# Side-chain substitutions in a nanobody against acylphosphatase

The target was an acylphosphatase from Drosophilinae: MAEKMSCDFEIKGQVPKDAFEMFAVAQAKTLGLRGYITQISEDTYKGVLQGEGKVIEAFQKLITTAGEYVAAIKEFVIKNMKAIQEYTYKNFEVQLKK

The starting binder was a nanobody (VHH): DVQLVESGGGLVQAGGSLRLSCAASGFTLGDGVLYWGRQAPGKGREWVSGIYVPFGNIAYASSVKGRFTISRDNAKNTLYLQMNNLKPEDTALYYCAKLDLVESVEAYWGQGTQVTVSS

Structure prediction before any mutation:
Amino acid sequence: MAEKMSCDFEIKGQVPKDAFEMFAVAQAKTLGLRGYITQISEDTYKGVLQGEGKVIEAFQKLITTAGEYVAAIKEFVIKNMKAIQEYTYKNFEVQLKK
Amino acid sequence: DVQLVESGGGLVQAGGSLRLSCAASGFTLGDGVLYWGRQAPGKGREWVSGIYVPFGNIAYASSVKGRFTISRDNAKNTLYLQMNNLKPEDTALYYCAKLDLVESVEAYWGQGTQVTVSS
Repeated sequence: MAEKMSCDFEIKGQVPKDAFEMFAVAQAKTLGLRGYITQISEDTYKGVLQGEGKVIEAFQKLITTAGEYVAAIKEFVIKNMKAIQEYTYKNFEVQLKK
Repeated sequence: DVQLVESGGGLVQAGGSLRLSCAASGFTLGDGVLYWGRQAPGKGREWVSGIYVPFGNIAYASSVKGRFTISRDNAKNTLYLQMNNLKPEDTALYYCAKLDLVESVEAYWGQGTQVTVSS
């Protein structure tokens, strides 16, 4: 039985905001991952990923190797990986900074 | 001994169609993420389309949505990209790739097949 995981992530890189967010949403939806992404500074994004641990790792690899942003992304860090009982997000969306 | 080999590229007039194939050997395409990317002359790589095999979810880059269709044939261990209504901007070296998720996340890449679209 596949274990449900949740983690935080942070991406550093100089990327076009709207195009990059759309790309990230497309990858997460393809993988069936849940959570959000939000820009916290000109070169930094953060968010939450929920799904199977291997699939979260696949998202990280897709973002860092598979798109036109490969050269612009300096860092993709995953933090606070933990098992959860139930998913707390229904899909993956861009979240506005508060 | 793991290999991905693309074929089906060529020269085609704008508005035409091509079907690319990606044959896998040394492993099956049955699990993981399968995708096509492309690299135009003097530009970086662009992700084109992908399938997450276990759920069957498919996505396309906005530049090709509605014109390209990704698919696969398990019996032939082959990934396809049907490209319709081709434009000069689609000129690129097209690559297939797999992220294998069975035990660990590992990436495999083909060498690519050239597609050239003339106006």

The site lay mainly on two helical stretches of the target, Phe23 to Leu31 and Lys54 to Ala66, and on the loops following them. It mixed nonpolar residues, such as Leu31, Ala58 and Leu62, with charged ones, such as Glu57 and Lys61. Numbering is sequential along each chain and follows no antibody scheme.

In the starting nanobody, Tyr52 and Asn57 of the CDR2 loop met the first stretch. Tyr35 of CDR1 met the second, along with Leu99, Leu101 and Val105 of CDR3, while framework Trp47 spanned both.

All structures and binding changes described here were computed, not measured. Each mutant was compared with the parent sequence, meaning the best design up to that point.

## 1. Leucine in place of Val105

Leucine in place of Val105 in CDR3 gave a worse predicted binder. The valine had rested against target Glu57, Ala58 and Lys61. Leucine adds one carbon and moves the branch point away from the backbone, but the mutant could not be placed reliably on the target, so no contacts explained the loss. The parent sequence was kept.

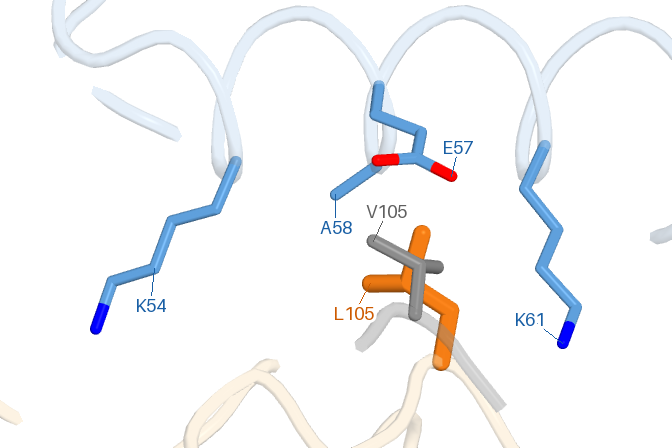
Leucine (orange) in place of binder Val105 (gray), with target Lys54, Glu57, Ala58 and Lys61 in blue. Dashes in these pictures mark polar contacts in a single prediction; the description keeps to bonds found in a majority of the models.

## 2. Leucine in place of Val105, methionine in place of Ala107

Here the two CDR3 substitutions greatly raised predicted binding. Leu105 lay against target Glu57 and Ala58, without the valine's packing on Lys61. Met107 packed against that lysine, which Ala107 had only grazed.

Since leucine alone had been unfavorable, the gain appeared to depend on methionine, whose flexible side chain can lie along the hydrocarbon portion of a lysine. Both substitutions entered the parent sequence.

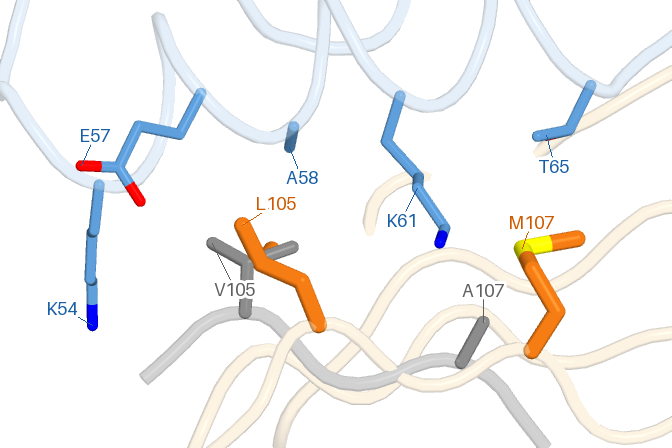
Leucine and methionine in place of binder Val105 and Ala107, with target Glu57, Ala58, Lys61 and Thr65.

## 3. Phenylalanine in place of Leu99

Within the binder's CDR3, phenylalanine in place of Leu99 sharply decreased computed affinity. Leucine had fitted against target Ala58, Lys61 and Leu62, whereas the ring kept only the first two. Binder Leu105 gained a backbone hydrogen bond to Lys61 but left Ala58, and binder Arg45 lost its backbone hydrogen bond with target Glu68. The larger, flat side chain probably disturbed the seating of the nanobody, and it was not retained.

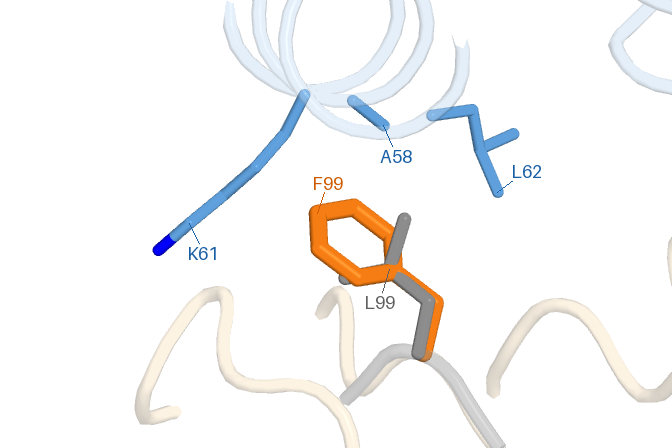
Phenylalanine in place of binder Leu99, with target Ala58, Lys61 and Leu62.

## 4. Glutamine in place of Asn57, proline in place of Met107

Relative to the parent sequence, this pair made the modelled interaction much weaker. In CDR2, Asn57 had packed against target Thr30 and hydrogen-bonded to its backbone, while in CDR3 Met107 had covered target Lys61. Glutamine moves the amide farther out and proline constrains the backbone, so either might have interfered. No dependable bound structure emerged, and both were dropped.

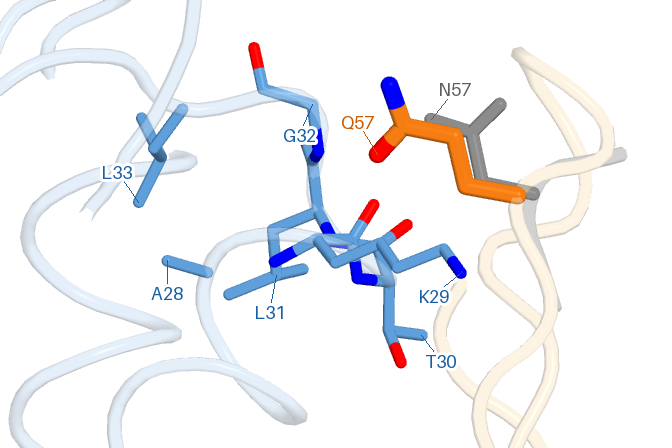
Glutamine in place of binder Asn57, overlaid on the parent's pose near target Lys29, Thr30, Leu31 and Gly32.

## 5. Isoleucine in place of Phe55

Against the parent sequence, the mutant with isoleucine in place of Phe55 won on predicted affinity. In the parent, this CDR2 ring had only brushed target Leu31. Isoleucine made light contact with Thr30, Leu31 and Gly32, although binder Asn57 lost its hydrogen bond to the Thr30 backbone.

A compact, branched group may have suited the end of the helix better, but such faint contacts did not fully explain the gain. Ile55 was carried forward.

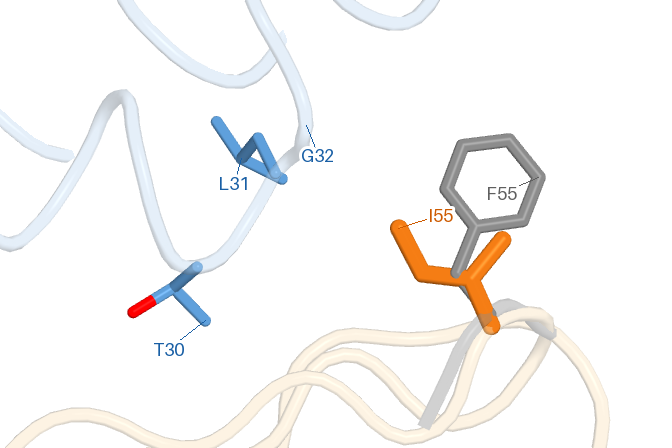
Isoleucine in place of binder Phe55, with target Thr30, Leu31 and Gly32.

## 6. Glycine in place of Ile55

Glycine in place of Ile55 was expected to render the nanobody less potent at binding the target. The light contacts with target Thr30, Leu31 and Gly32 disappeared, and nothing persistent replaced them. Either that small nonpolar surface mattered or glycine may have left CDR2 too flexible. Isoleucine stayed.

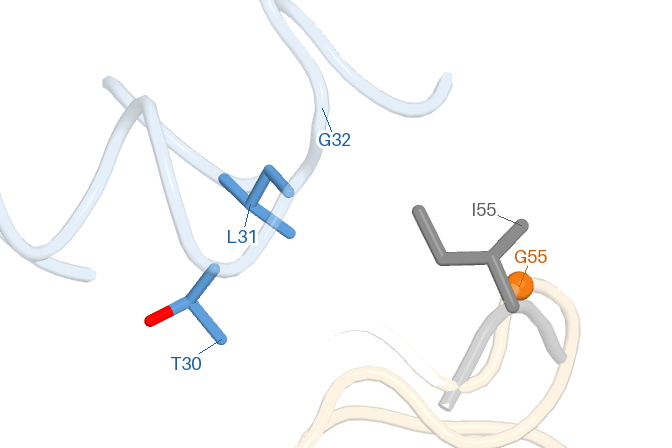
Glycine in place of binder Ile55, with target Thr30, Leu31 and Gly32.

## 7. Leucine in place of Ile51, glutamine in place of Leu105

Together these substitutions gave a worse binder in the prediction. Position 51 in CDR2 skimmed target Thr30 with either side chain. In CDR3, the packing of Leu105 against target Glu57 and Ala58 gave way to glancing contacts with Lys54, Glu57 and Lys61. Binder Val33 also left target Leu62, and binder Arg45 lost its bond to Glu68.

Lost nonpolar packing at position 105 was a plausible cause, though neither substitution was examined alone. Neither was kept.

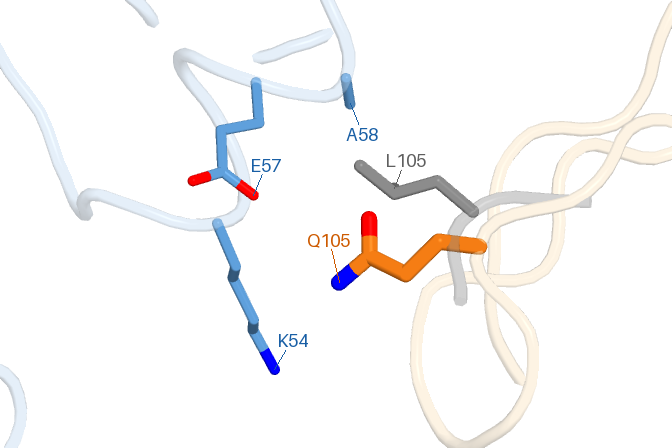
Glutamine in place of binder Leu105, with target Lys54, Glu57 and Ala58.

## 8. Glutamine in place of Leu99

Here glutamine in place of Leu99 lowered computed binding steeply. It still packed against target Ala58 and added a hydrogen bond to that residue's backbone, but gave up Lys61 and Leu62. Binder Val33, Tyr35 and Arg45 also lost their respective contacts with target Leu62, Ala66 and Glu68. The new hydrogen bond apparently could not repay the loss of nonpolar fit, and leucine remained.

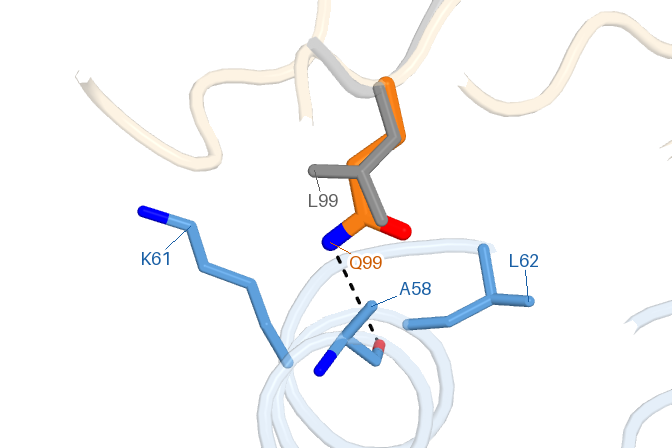
Glutamine in place of binder Leu99, with target Ala58, Lys61 and Leu62.

## 9. Asparagine in place of Met107

Within CDR3, asparagine in place of Met107 increased the binder's predicted affinity. The position changed partners, exchanging packing against target Lys61 for a hydrogen bond to target Thr65. A short amide can pair with a threonine and has less flexibility to lose on binding than methionine, which may have favored the exchange. Asn107 joined the parent sequence.

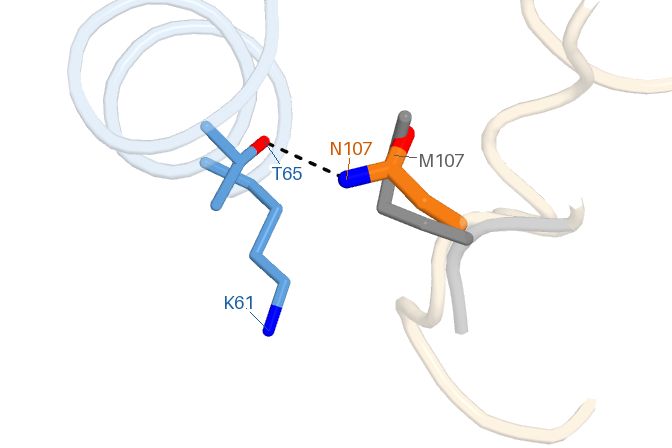
Asparagine in place of binder Met107, with target Lys61 and Thr65.

## 10. Threonine in place of Tyr35

Relative to the parent sequence, threonine in place of Tyr35 made the modelled interaction far weaker. The CDR1 ring had covered target Leu62 and Ala66, whereas threonine held no lasting contact, presumably because it was too short. Binder Trp109 picked up packing against Ala66, but binder Arg45 lost its backbone bond with target Glu68. Tyrosine was retained.

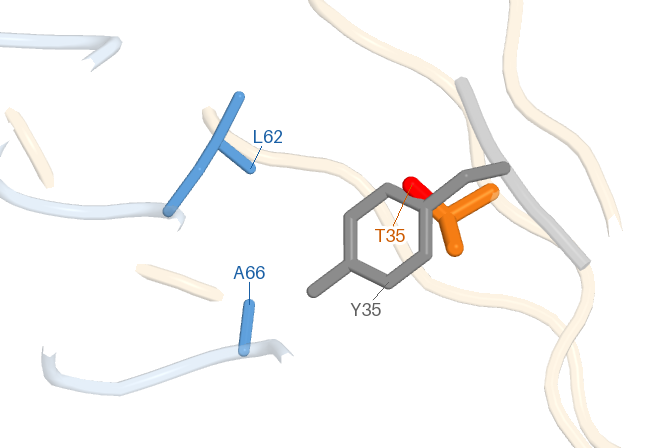
Threonine in place of binder Tyr35, with target Leu62 and Ala66.

## 11. Valine in place of Tyr52

Against the parent sequence, the mutant with valine in place of Tyr52 lost heavily on computed affinity. The CDR2 tyrosine had lain across target Thr30 and Leu31. Valine probably lacked the reach and breadth to do the same, although the mutant's position on the target was too uncertain to show this. It was set aside.

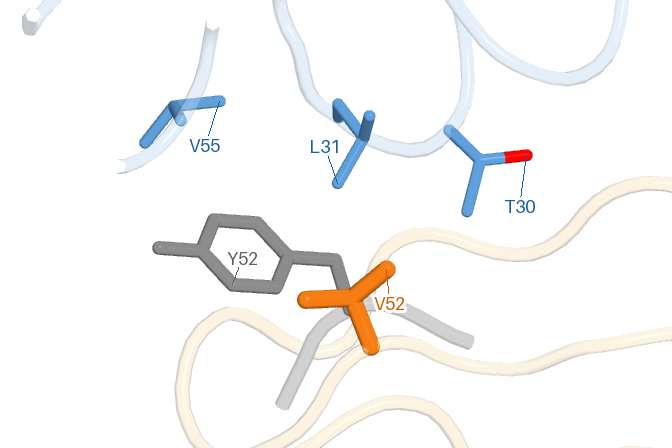
Valine in place of binder Tyr52, with target Thr30, Leu31 and Val55.

## 12. Aspartate in place of Ile51, serine in place of Leu105

This pair was predicted to render the nanobody far less potent at binding. Ile51 had scarcely met target Thr30, while Leu105 had packed against target Glu57 and Ala58. The isoleucine at the start of CDR2 usually faces a nanobody's core, where a charge would be costly, and serine offers little nonpolar surface. Without a trustworthy model of the complex, both explanations remained conjecture. The parent sequence stood.

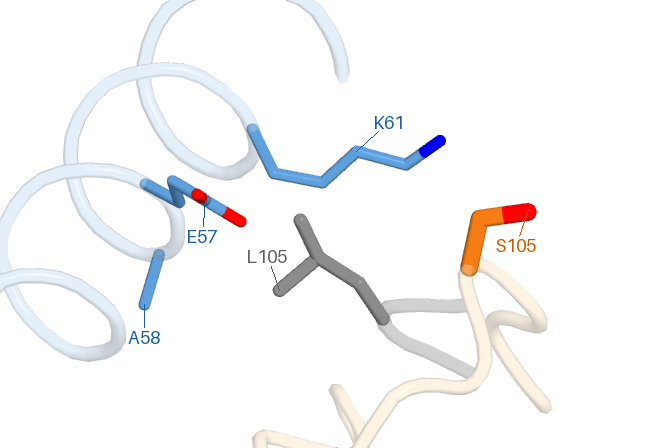
Serine in place of binder Leu105, overlaid on the parent's pose near target Glu57, Ala58 and Lys61.

## 13. Isoleucine in place of Tyr52, glutamine in place of Leu105

These two substitutions gave a much worse predicted binder. They replaced the ring that had covered target Thr30 and Leu31 and the leucine that had met target Glu57 and Ala58. Packing on both helices may have suffered at once, but no clear binding arrangement was found and the effects could not be separated. Neither was carried forward.

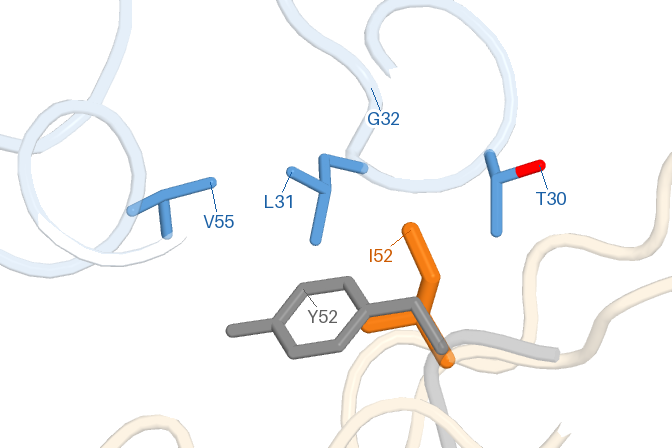
Isoleucine in place of binder Tyr52, with target Thr30, Leu31, Gly32 and Val55.

## 14. Glutamate in place of Leu99

Here glutamate in place of Leu99 greatly lowered expected binding, and the geometry of the complex was left unresolved. Leucine had contacted target Ala58, Lys61 and Leu62. Although the lysine offered an opposite charge, stripping water from a carboxylate beside the two nonpolar residues probably cost more than an ion pair could return. Leucine again remained.

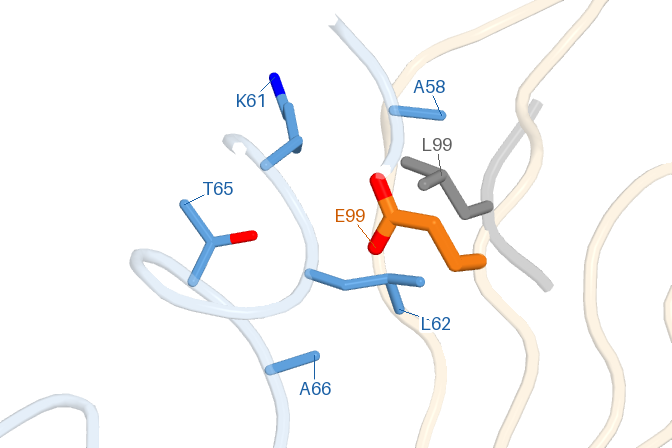
Glutamate in place of binder Leu99, with target Ala58, Lys61, Leu62, Thr65 and Ala66.

## 15. Asparagine in place of Gly50, arginine in place of Leu105

Within the binder, this double substitution strongly decreased predicted affinity. Gly50 in CDR2 had only grazed target Thr30, whereas Asn50 hydrogen-bonded to target Gln27. Arg105 exchanged leucine's packing for a salt bridge with target Glu57 and a backbone hydrogen bond to Lys61. Binder Asn57, Asp100 and Trp109 gained contacts too.

However, binder Trp47 and Ala59 lost their packing on target Gln27 and Ala26, respectively, and binder Arg45 lost its bond to Glu68. The added polar pairs, which must compete with water, seemingly did not offset these losses. Neither substitution could be blamed alone, and both were dropped.

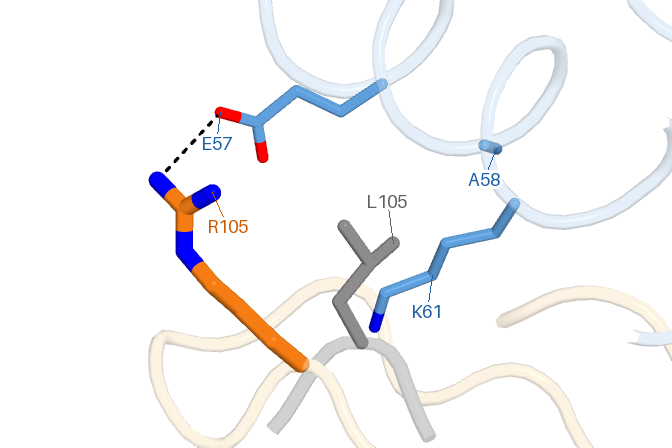
Arginine in place of binder Leu105, with target Glu57, Ala58 and Lys61.

## 16. Tryptophan in place of Tyr35, tyrosine in place of Glu106

Relative to the parent sequence, the two aromatic substitutions made the computed interaction much weaker. Trp35 covered target Leu62 and Ala66, as tyrosine had. In CDR3, Glu106 had lightly touched target Lys61, while Tyr106 found no regular partner. These small differences did not account for so large a loss. The parent sequence was unchanged.

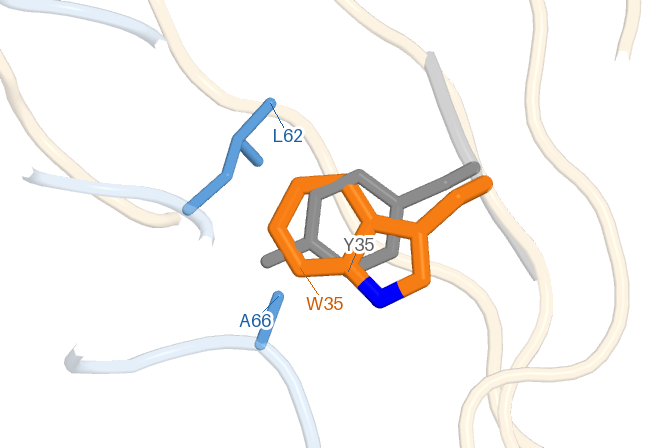
Tryptophan in place of binder Tyr35, with target Leu62 and Ala66.

## 17. Tyrosine in place of Glu106

Against the parent sequence, tyrosine alone in place of Glu106 lost on predicted affinity and was not kept. The marginal contact with target Lys61 vanished, perhaps along with a useful attraction between opposite charges. The loss was smaller than in the preceding mutant, suggesting that the bulkier Trp35 had imposed an additional penalty there.

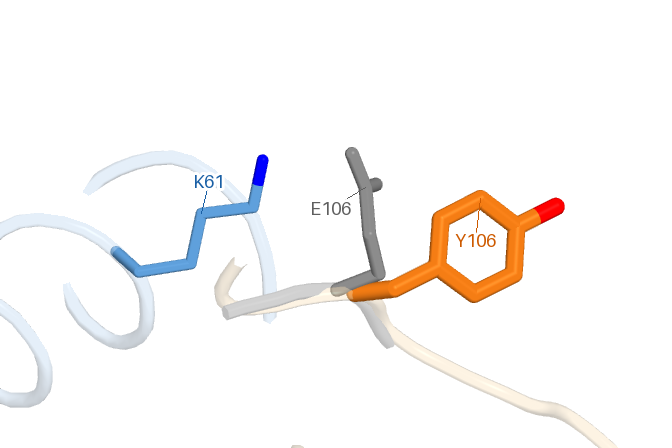
Tyrosine in place of binder Glu106, with target Lys61.

## What the target favored

The best design was mutant 9, with isoleucine in place of Phe55, leucine in place of Val105 and asparagine in place of the original Ala107. It was predicted to bind far better than the starting nanobody, and its interface was modelled with confidence.

Its sequence was: DVQLVESGGGLVQAGGSLRLSCAASGFTLGDGVLYWGRQAPGKGREWVSGIYVPIGNIAYASSVKGRFTISRDNAKNTLYLQMNNLKPEDTALYYCAKLDLVESLENYWGQGTQVTVSS

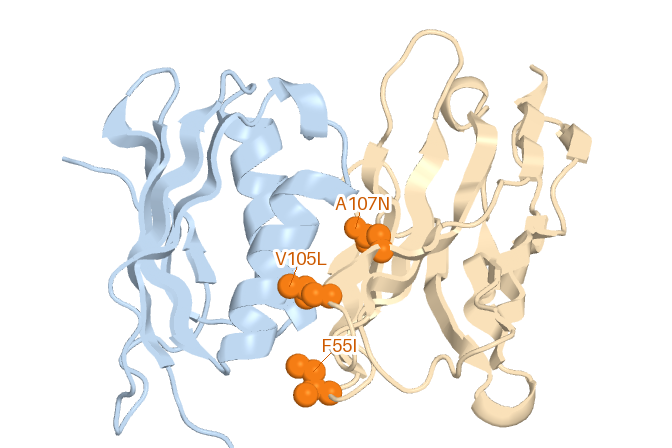
The final complex, with the target pale blue, the binder pale orange and the side chains that differ from the start as orange spheres.

The predictions favored a binder built on closely fitted nonpolar contacts: Leu99 against target Ala58, Lys61 and Leu62, Tyr35 against Leu62 and Ala66, and Tyr52 against Thr30 and Leu31. Every mutant that altered one of these three binder residues fared far worse. Framework Trp47, on target Phe23, Ala26, Gln27 and Ala66, and the backbone of Arg45, bonded to target Glu68, also took part but were never substituted.

Around these, the predictions preferred a branched aliphatic residue at binder position 55, glutamate at 106 and a short amide at 107 within reach of target Thr65. Leucine at 105 was favored only alongside a substitution at 107. They argued against aromatic, polar or charged replacements for Leu99, against smaller side chains at either tyrosine and, on the evidence of double mutants only, against polar residues at 105. An added hydrogen bond or salt bridge accompanied better predicted binding only where the rest of the interface was preserved.